The target is a glutaredoxin family protein from Pseudomonadota.

Target sequence: MHTLTLYHRAGCHLCDDMLQELERMGPDVGFVISRVDIDADPALARRFNEKIPVLALGEDIICCHRLDERVLRQALSDG

Starting minibinder sequence: MSRRERTRRILRAFRYLDMMFEDGKPLEDIEFIAENALENAVRVLSEFGGEYARAFAEIAERFLEELRRGNREAARELLLRLERFFEEVARRNR

A model of the two together, with the target as the first chain:
């Protein structure tokens, strides 16, 4: 079981799209999603501002802007 | 997280970066992902030996410089060098 962190911002349609795609992949992929609003932390906002949505697994950034399902599956198979 | 797991994740990150080049992703996005992967790689290489981390970092600086200049082909060649360097060092220290 892996915890993916989704860095997002209110009103971000790409963030909503990525979350929807992640939910569609279903529970048999073996992850849970932890959502972090970057505007709640000035350091996160500064780091991720124009890059959201950012999907991370621990300290490793998996992808940004759009979900690549192939890349995510490969990342999850390592851990 | 074990060193073996960290190594595998770094190699996957390099593969993702190569796919981003192949898919024509904006260089700004490649740079964002790359900076994270390169930082993680340097930390692992430092555990094997500071000389590996320094040599890798020199190539990484050139890679980031080429990305920032918009030199897509040159940057991709340097990425391949970084991946091979990391893989070789990790293999030798297995």
């Amino acid at each position: 079981m892996h915890t993916l962190t989704l860095y997002h911002r209110a009103g971000c349609h790409l963030c909503d799209d990525m979350l929807q795609e992640l939910e569609r992949m279903g529970p048999d992929v073996g992850f849970v999603i932890s959502r972090v609003d970057i505007d709640a932390d000035p350091a996160l906002a500064r780091r991720f501002n124009e890059k959201i949505p950012v999907l991370a697994l621990g300290e490793d950034i998996i992808c940004c802007h759009r979900l690549d399902e192939r890349v995510l599956r490969q990342a999850l198979s390592d851990g | 997280m074990s060193r073996r797991e960290r190594t595998r994740r770094i190699l996957r990150a390099f593969r993702y970066l190569d796919m981003m080049f192949e898919d024509g992703k904006p260089l700004e996005d490649i740079e964002f992902i790359a900076e994270n992967a390169l930082e993680n790689a340097v930390r692992v290489l430092s555990e094997f030996g500071g000389e590996y981390a320094r040599a890798f970092a020199e190539i990484a600086e050139r890679f980031l410089e080429e990305l920032r200049r918009g030199n897509r082909e040159a940057a991709r060649e340097l990425l391949l060098r970084l991946e091979r360097f990391f893989e070789e060092v990790a293999r030798r220290n297995r």

All structures and outcomes below are computational predictions, and none has been tested experimentally.

## Variant 1: Glu28→Phe

In the starting design, which is the first baseline, Glu28 on the binder's second helix hydrogen-bonds through its backbone to target Lys51. Phenylalanine here is predicted to weaken binding, and the binder no longer docks with confidence. A backbone bond needs no particular side chain, so the trouble may be a bulky, oily ring at a charged spot.

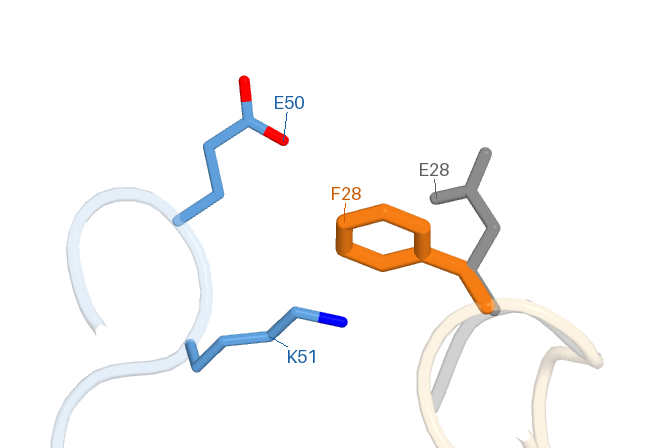
Glu28→Phe near target Glu50 and Lys51, with the old side chain gray, the new one orange and target residues blue. These views use one predicted model apiece and draw its polar contacts as dashes; a bond that most other predictions lack is treated as absent in the text.

## Variant 2: Arg12→His + Asp29→Ser + Asn36→Tyr

Binder Arg12, on the first helix, pairs with target Asp78, lies against Gln74 and Ala75, and hydrogen-bonds to the Gln74 backbone. On the second helix, Asp29 meets target Lys51, Cys64 and His65, while Asn36 bonds to the backbone of target Glu59 and Ile61.

The combination is predicted to weaken binding. No reliable docked arrangement emerges, and with polar contacts disturbed on both helices, no single change can be blamed.

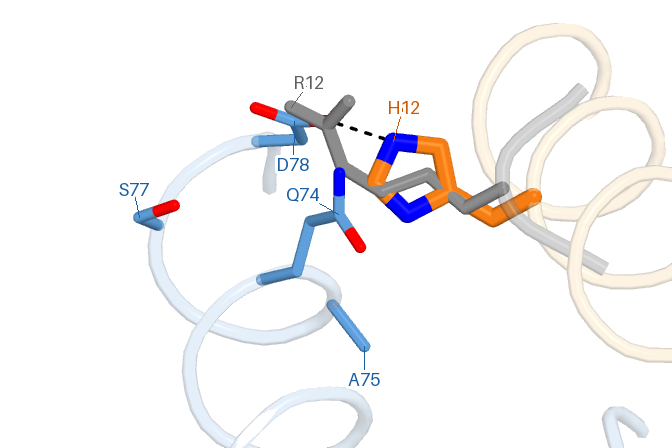
Arg12→His beside target Gln74, Ala75, Ser77 and Asp78.

## Variant 3: Arg9→Lys + Asp23→Glu + Asn40→Arg

On the binder's first helix, Arg9 rests against target Leu57 and forms a salt bridge with Asp60, and Asp23 pairs with target Arg70. Asn40, on the second, hydrogen-bonds to the same Asp60.

Predicted binding stays about level. Lys9 leaves Asp60 and Glu23 holds no lasting contact, but binder Arg40 and Arg12 both now pair with Asp60. These replacement partners may offset the losses.

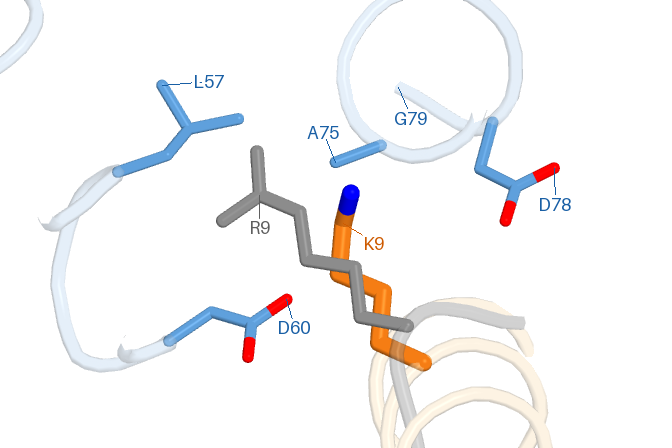
Arg9→Lys with target Leu57, Asp60, Ala75, Asp78 and Gly79.

## Variant 4: Asp23→Glu + Glu28→Leu + Asn36→Glu

The original binder residues reach target Arg70 (Asp23), Lys51 (Glu28) and the backbone of Glu59 and Ile61 (Asn36). Together the changes are predicted to weaken binding, and the binder's placement becomes uncertain. Glu36 would bring negative charge toward target Glu59 and Asp60, and Leu28 is another greasy residue near Lys51. Either could contribute, but neither is isolated.

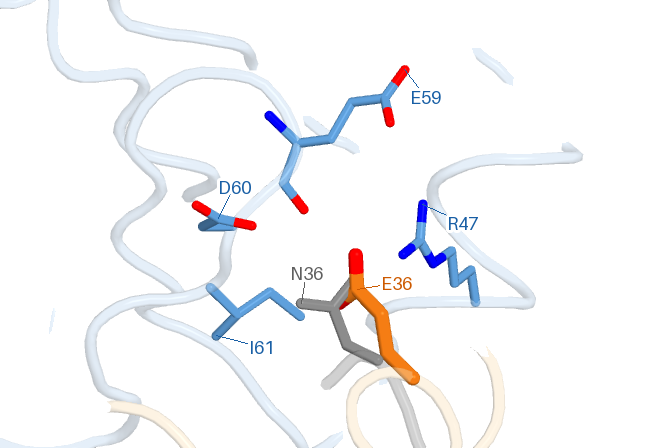
Asn36→Glu near target Arg47, Glu59, Asp60 and Ile61.

## Variant 5: Asp29→Gln

Binder Asp29 forms a salt bridge with target Lys51, hydrogen-bonds to His65 and touches Cys64. With glutamine, predicted binding is essentially unchanged. Gln29 retains only the Cys64 contact, which suggests that the polar bonds add little, perhaps because water competes for them.

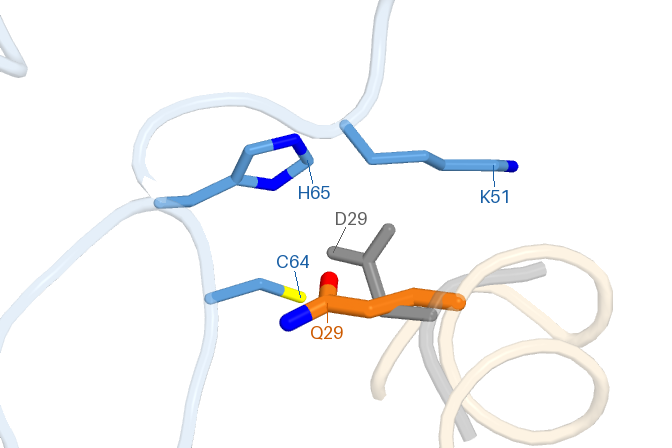
Asp29→Gln beside target Lys51, Cys64 and His65.

## Variant 6: Glu28→Ala

This change trims the binder residue whose backbone bonds to target Lys51. It makes no appreciable difference to predicted binding. Ala28 only grazes Lys51, so neither the glutamate nor that bond appears essential. The earlier phenylalanine result therefore probably reflects what was added more than what was removed.

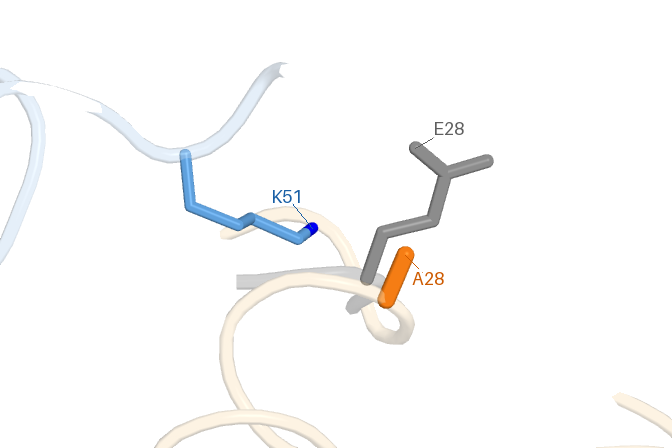
Glu28→Ala next to target Lys51.

## Variant 7: Met19→Gln

Met19, on the binder's first helix, just brushes target Asp68, Arg70 and Val71. The variant is predicted to bind about as well as the baseline. Gln19 makes no persistent contact, and the methionine likely had little to lose in this arrangement.

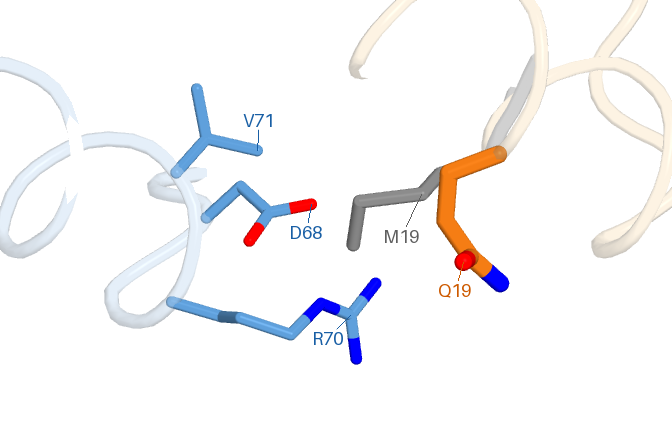
Met19→Gln near target Asp68, Arg70 and Val71.

## Variant 8: Asp23→Glu

Made alone, this change lengthens the binder acid that pairs with target Arg70. Predicted binding holds steady. Glu23 loses the salt bridge, so that pair seems dispensable, and the weakening in variant 4 more likely involves position 28 or 36.

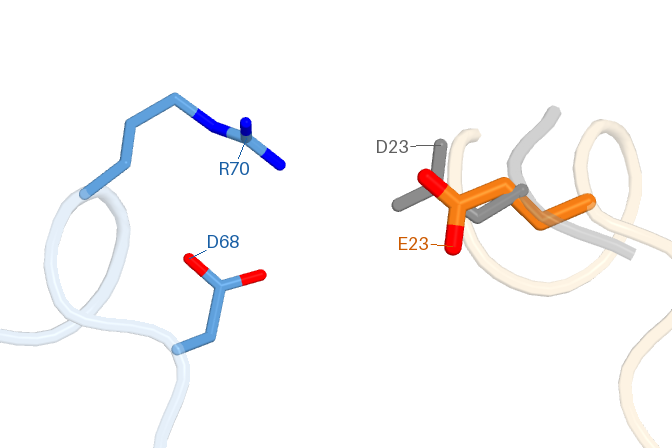
Asp23→Glu with target Asp68 and Arg70.

## Variant 9: Asp29→Phe

An aromatic ring replaces the binder aspartate that contacts target Lys51, Cys64 and His65. The prediction shows no real change in binding. Phe29 lies against Lys51 and His65, while binder Phe32 and Ile33 lose touch with target Cys64 and Cys63, respectively. Position 29 seems able to trade polar bonds for nonpolar contact, and it accepts a ring that its neighbor at 28 does not.

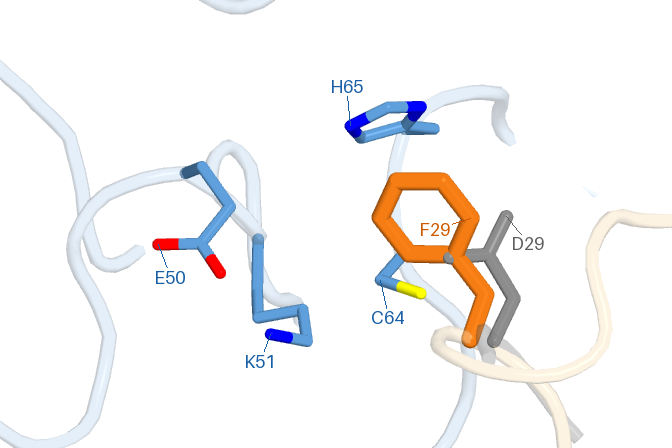
Asp29→Phe among target Glu50, Lys51, Cys64 and His65.

## Variant 10: Tyr16→Arg

Tyr16, midway along the binder's first helix, sits against target Cys63 and Val71. Arginine is predicted to strengthen binding greatly, and this variant becomes the baseline.

Arg16 stretches along target Val71, Gln74 and Ala75 and hydrogen-bonds to Gln74. Nearby, binder Met19 now reaches Gln74 and Glu22 pairs with target Arg70. Arg9 stops leaning on target Leu57 but keeps its salt bridge to Asp60. Arginine probably suits this site because its long stem covers nonpolar surface while its charged tip finds polar partners, settling the binder's helix against the target's.

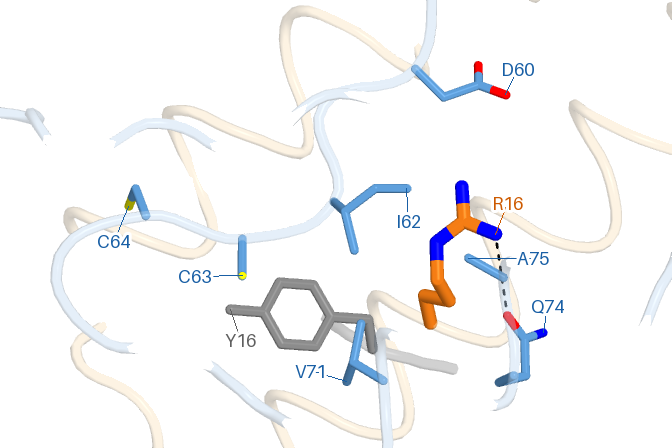
Tyr16→Arg with target Asp60, Ile62, Cys63, Cys64, Val71, Gln74 and Ala75.

## Variant 11: Arg9→Phe

In the new baseline, binder Arg9 holds a salt bridge to target Asp60. Phenylalanine is predicted to weaken binding sharply. Phe9 hardly reaches Asp60 and cannot balance its charge. Lysine was tolerated here in variant 3, but other binder arginines then took over the pairing, so a positive partner for Asp60 may be what matters.

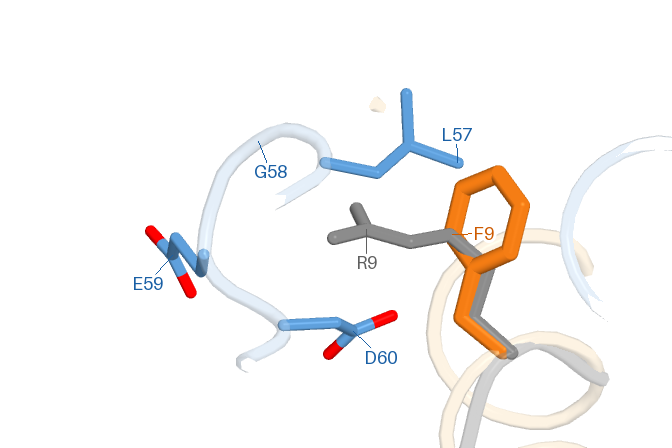
Arg9→Phe beside target Leu57, Gly58, Glu59 and Asp60.

## Variant 12: Arg16→His

Binder Arg16 spans target Val71, Gln74 and Ala75, with a hydrogen bond to Gln74. A large loss of predicted binding follows the change. His16 touches only Val71, and binder Arg12 and Met19 also give up some contacts with that target helix. Like tyrosine, histidine offers a rigid, mostly uncharged ring, which apparently cannot replace arginine's flexible reach and positive tip.

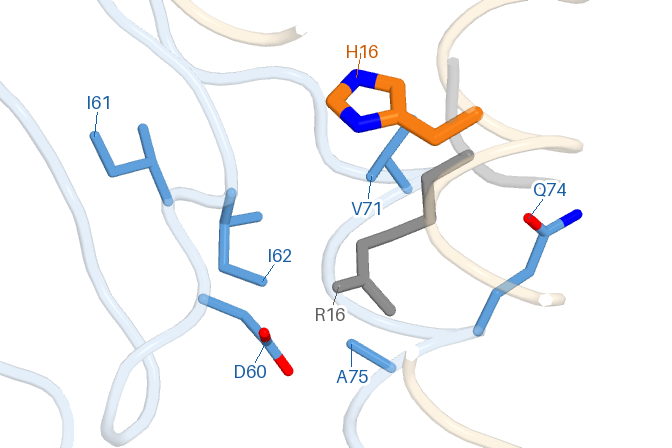
Arg16→His with target Asp60, Ile61, Ile62, Val71, Gln74 and Ala75.

## Variant 13: Asn36→Tyr

Binder Asn36 rests on target Ile61 and hydrogen-bonds to the backbone of Glu59 and Ile61, at the edge of a strand. Tyrosine alone is predicted to weaken binding substantially.

Tyr36 touches target Arg47, Phe48 and Ile61, but the backbone bonds are gone. Binder Phe32 also loses Ile61, and Arg16 loses its bond to target Gln74. A compact amide seems to fit the strand edge, whereas a large ring may unsettle both helices. This could also help explain variant 2.

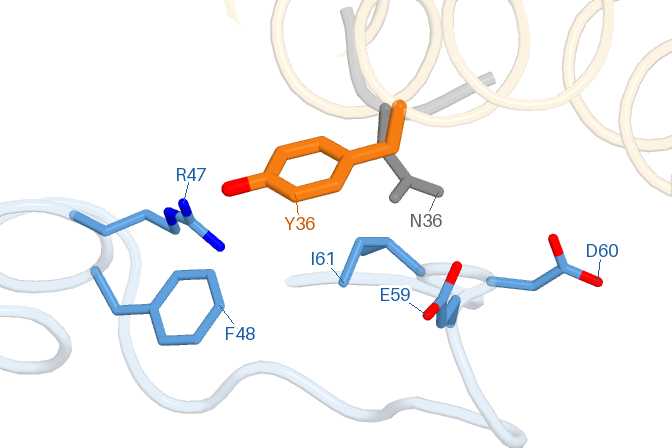
Asn36→Tyr among target Arg47, Phe48, Glu59, Asp60 and Ile61.

## Variant 14: Glu5→Arg + Arg12→Gly + Met20→Leu

All three positions lie on the binder's first helix. Glu5 and Met20 have no stable target contact, while Arg12 pairs with target Asp78 and hydrogen-bonds to Gln74 and Ser77. The set is predicted to strengthen binding and is carried forward as the baseline.

Arg5 stays off the target and Gly12 makes only glancing contact, but Leu20 settles against target Asp68 and Val71. Binder Arg15 takes over the salt bridge to Asp78, Met19 gains a backbone bond to target Arg70, and Lys25 loses its salt bridge to target Asp68. The added nonpolar contact and the room freed at position 12 may let the helix seat better, though no individual change can take the credit.

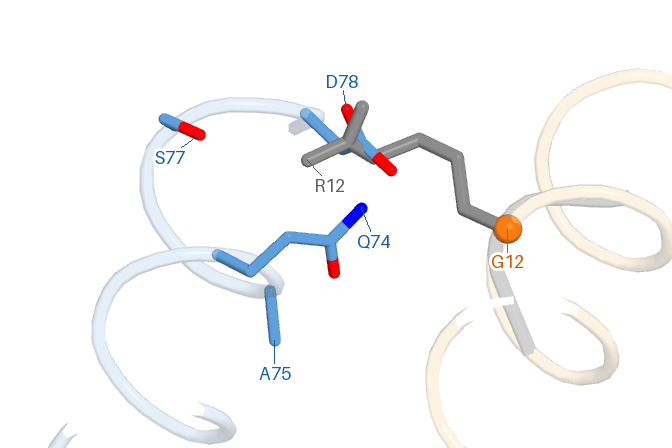
Arg12→Gly beside target Gln74, Ala75, Ser77 and Asp78.

## Variant 15: Thr7→Val

Thr7, early in the binder's first helix, has no regular contact with the target. Predicted binding is much the same with valine. Val7 also stays clear of the interface, so a swap of similar size has little to affect.

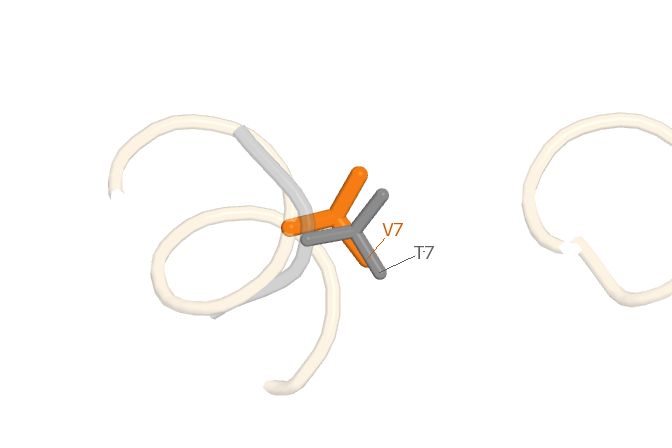
Thr7→Val, with no target residue close enough to be drawn.

## Variant 16: Met19→Ile

Binder Met19 now lies against target Arg70, Val71 and Gln74, with a backbone hydrogen bond to Arg70. Isoleucine leaves predicted binding about where it was. Ile19 covers the same residues without that bond, suggesting that either nonpolar side chain serves. The baseline keeps methionine.

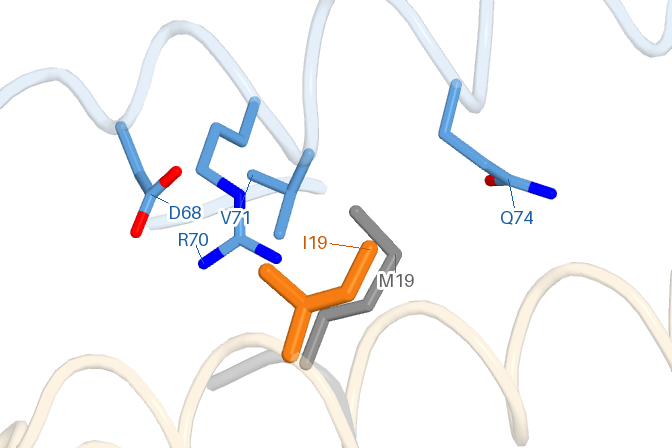
Met19→Ile near target Asp68, Arg70, Val71 and Gln74.

## What the target wants

The best design is variant 14, carrying Glu5→Arg + Arg12→Gly + Tyr16→Arg + Met20→Leu. It is predicted to bind far more strongly than the starting design, with a confidently modelled interface.

Final sequence: MSRRRRTRRILGAFRRLDMLFEDGKPLEDIEFIAENALENAVRVLSEFGGEYARAFAEIAERFLEELRRGNREAARELLLRLERFFEEVARRNR

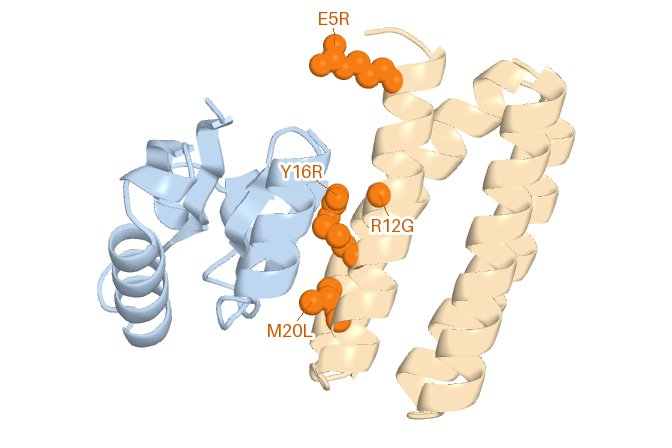
The final complex, with the target pale blue, the binder pale orange and side chains that differ from the start as orange spheres.

On the binder's first helix, the predictions favor positive charge facing target Asp60 and Asp78. Arg16 has the clearest support: in the final model it pairs with both acids, hydrogen-bonds to Gln74 and covers Ile62, Val71 and Ala75. Arg9 adds a valuable bridge to Asp60, and Arg15 pairs with Asp78. Further along, nonpolar residues at 19 and 20 lie over target Val71, although the support for Leu20 and Gly12 comes only from a combined change.

On the second helix, the predictions favor the small amide of Asn36 against the backbone of target Glu59 and Ile61. Binder Phe32 sits among target Phe48, Lys51, Val54, Ile61 and Cys64, with Ile33 beside it on Ile61, Cys63 and Cys64. This pair looks like the hydrophobic anchor, but neither position was varied.

The salt bridges from binder positions 23 and 29 appeared dispensable in the starting design, and position 28 accepted alanine. The predictions argue against phenylalanine at 9 or 28, tyrosine or histidine at 16, and tyrosine at 36, where these rings displace a charged or hydrogen-bonding side chain.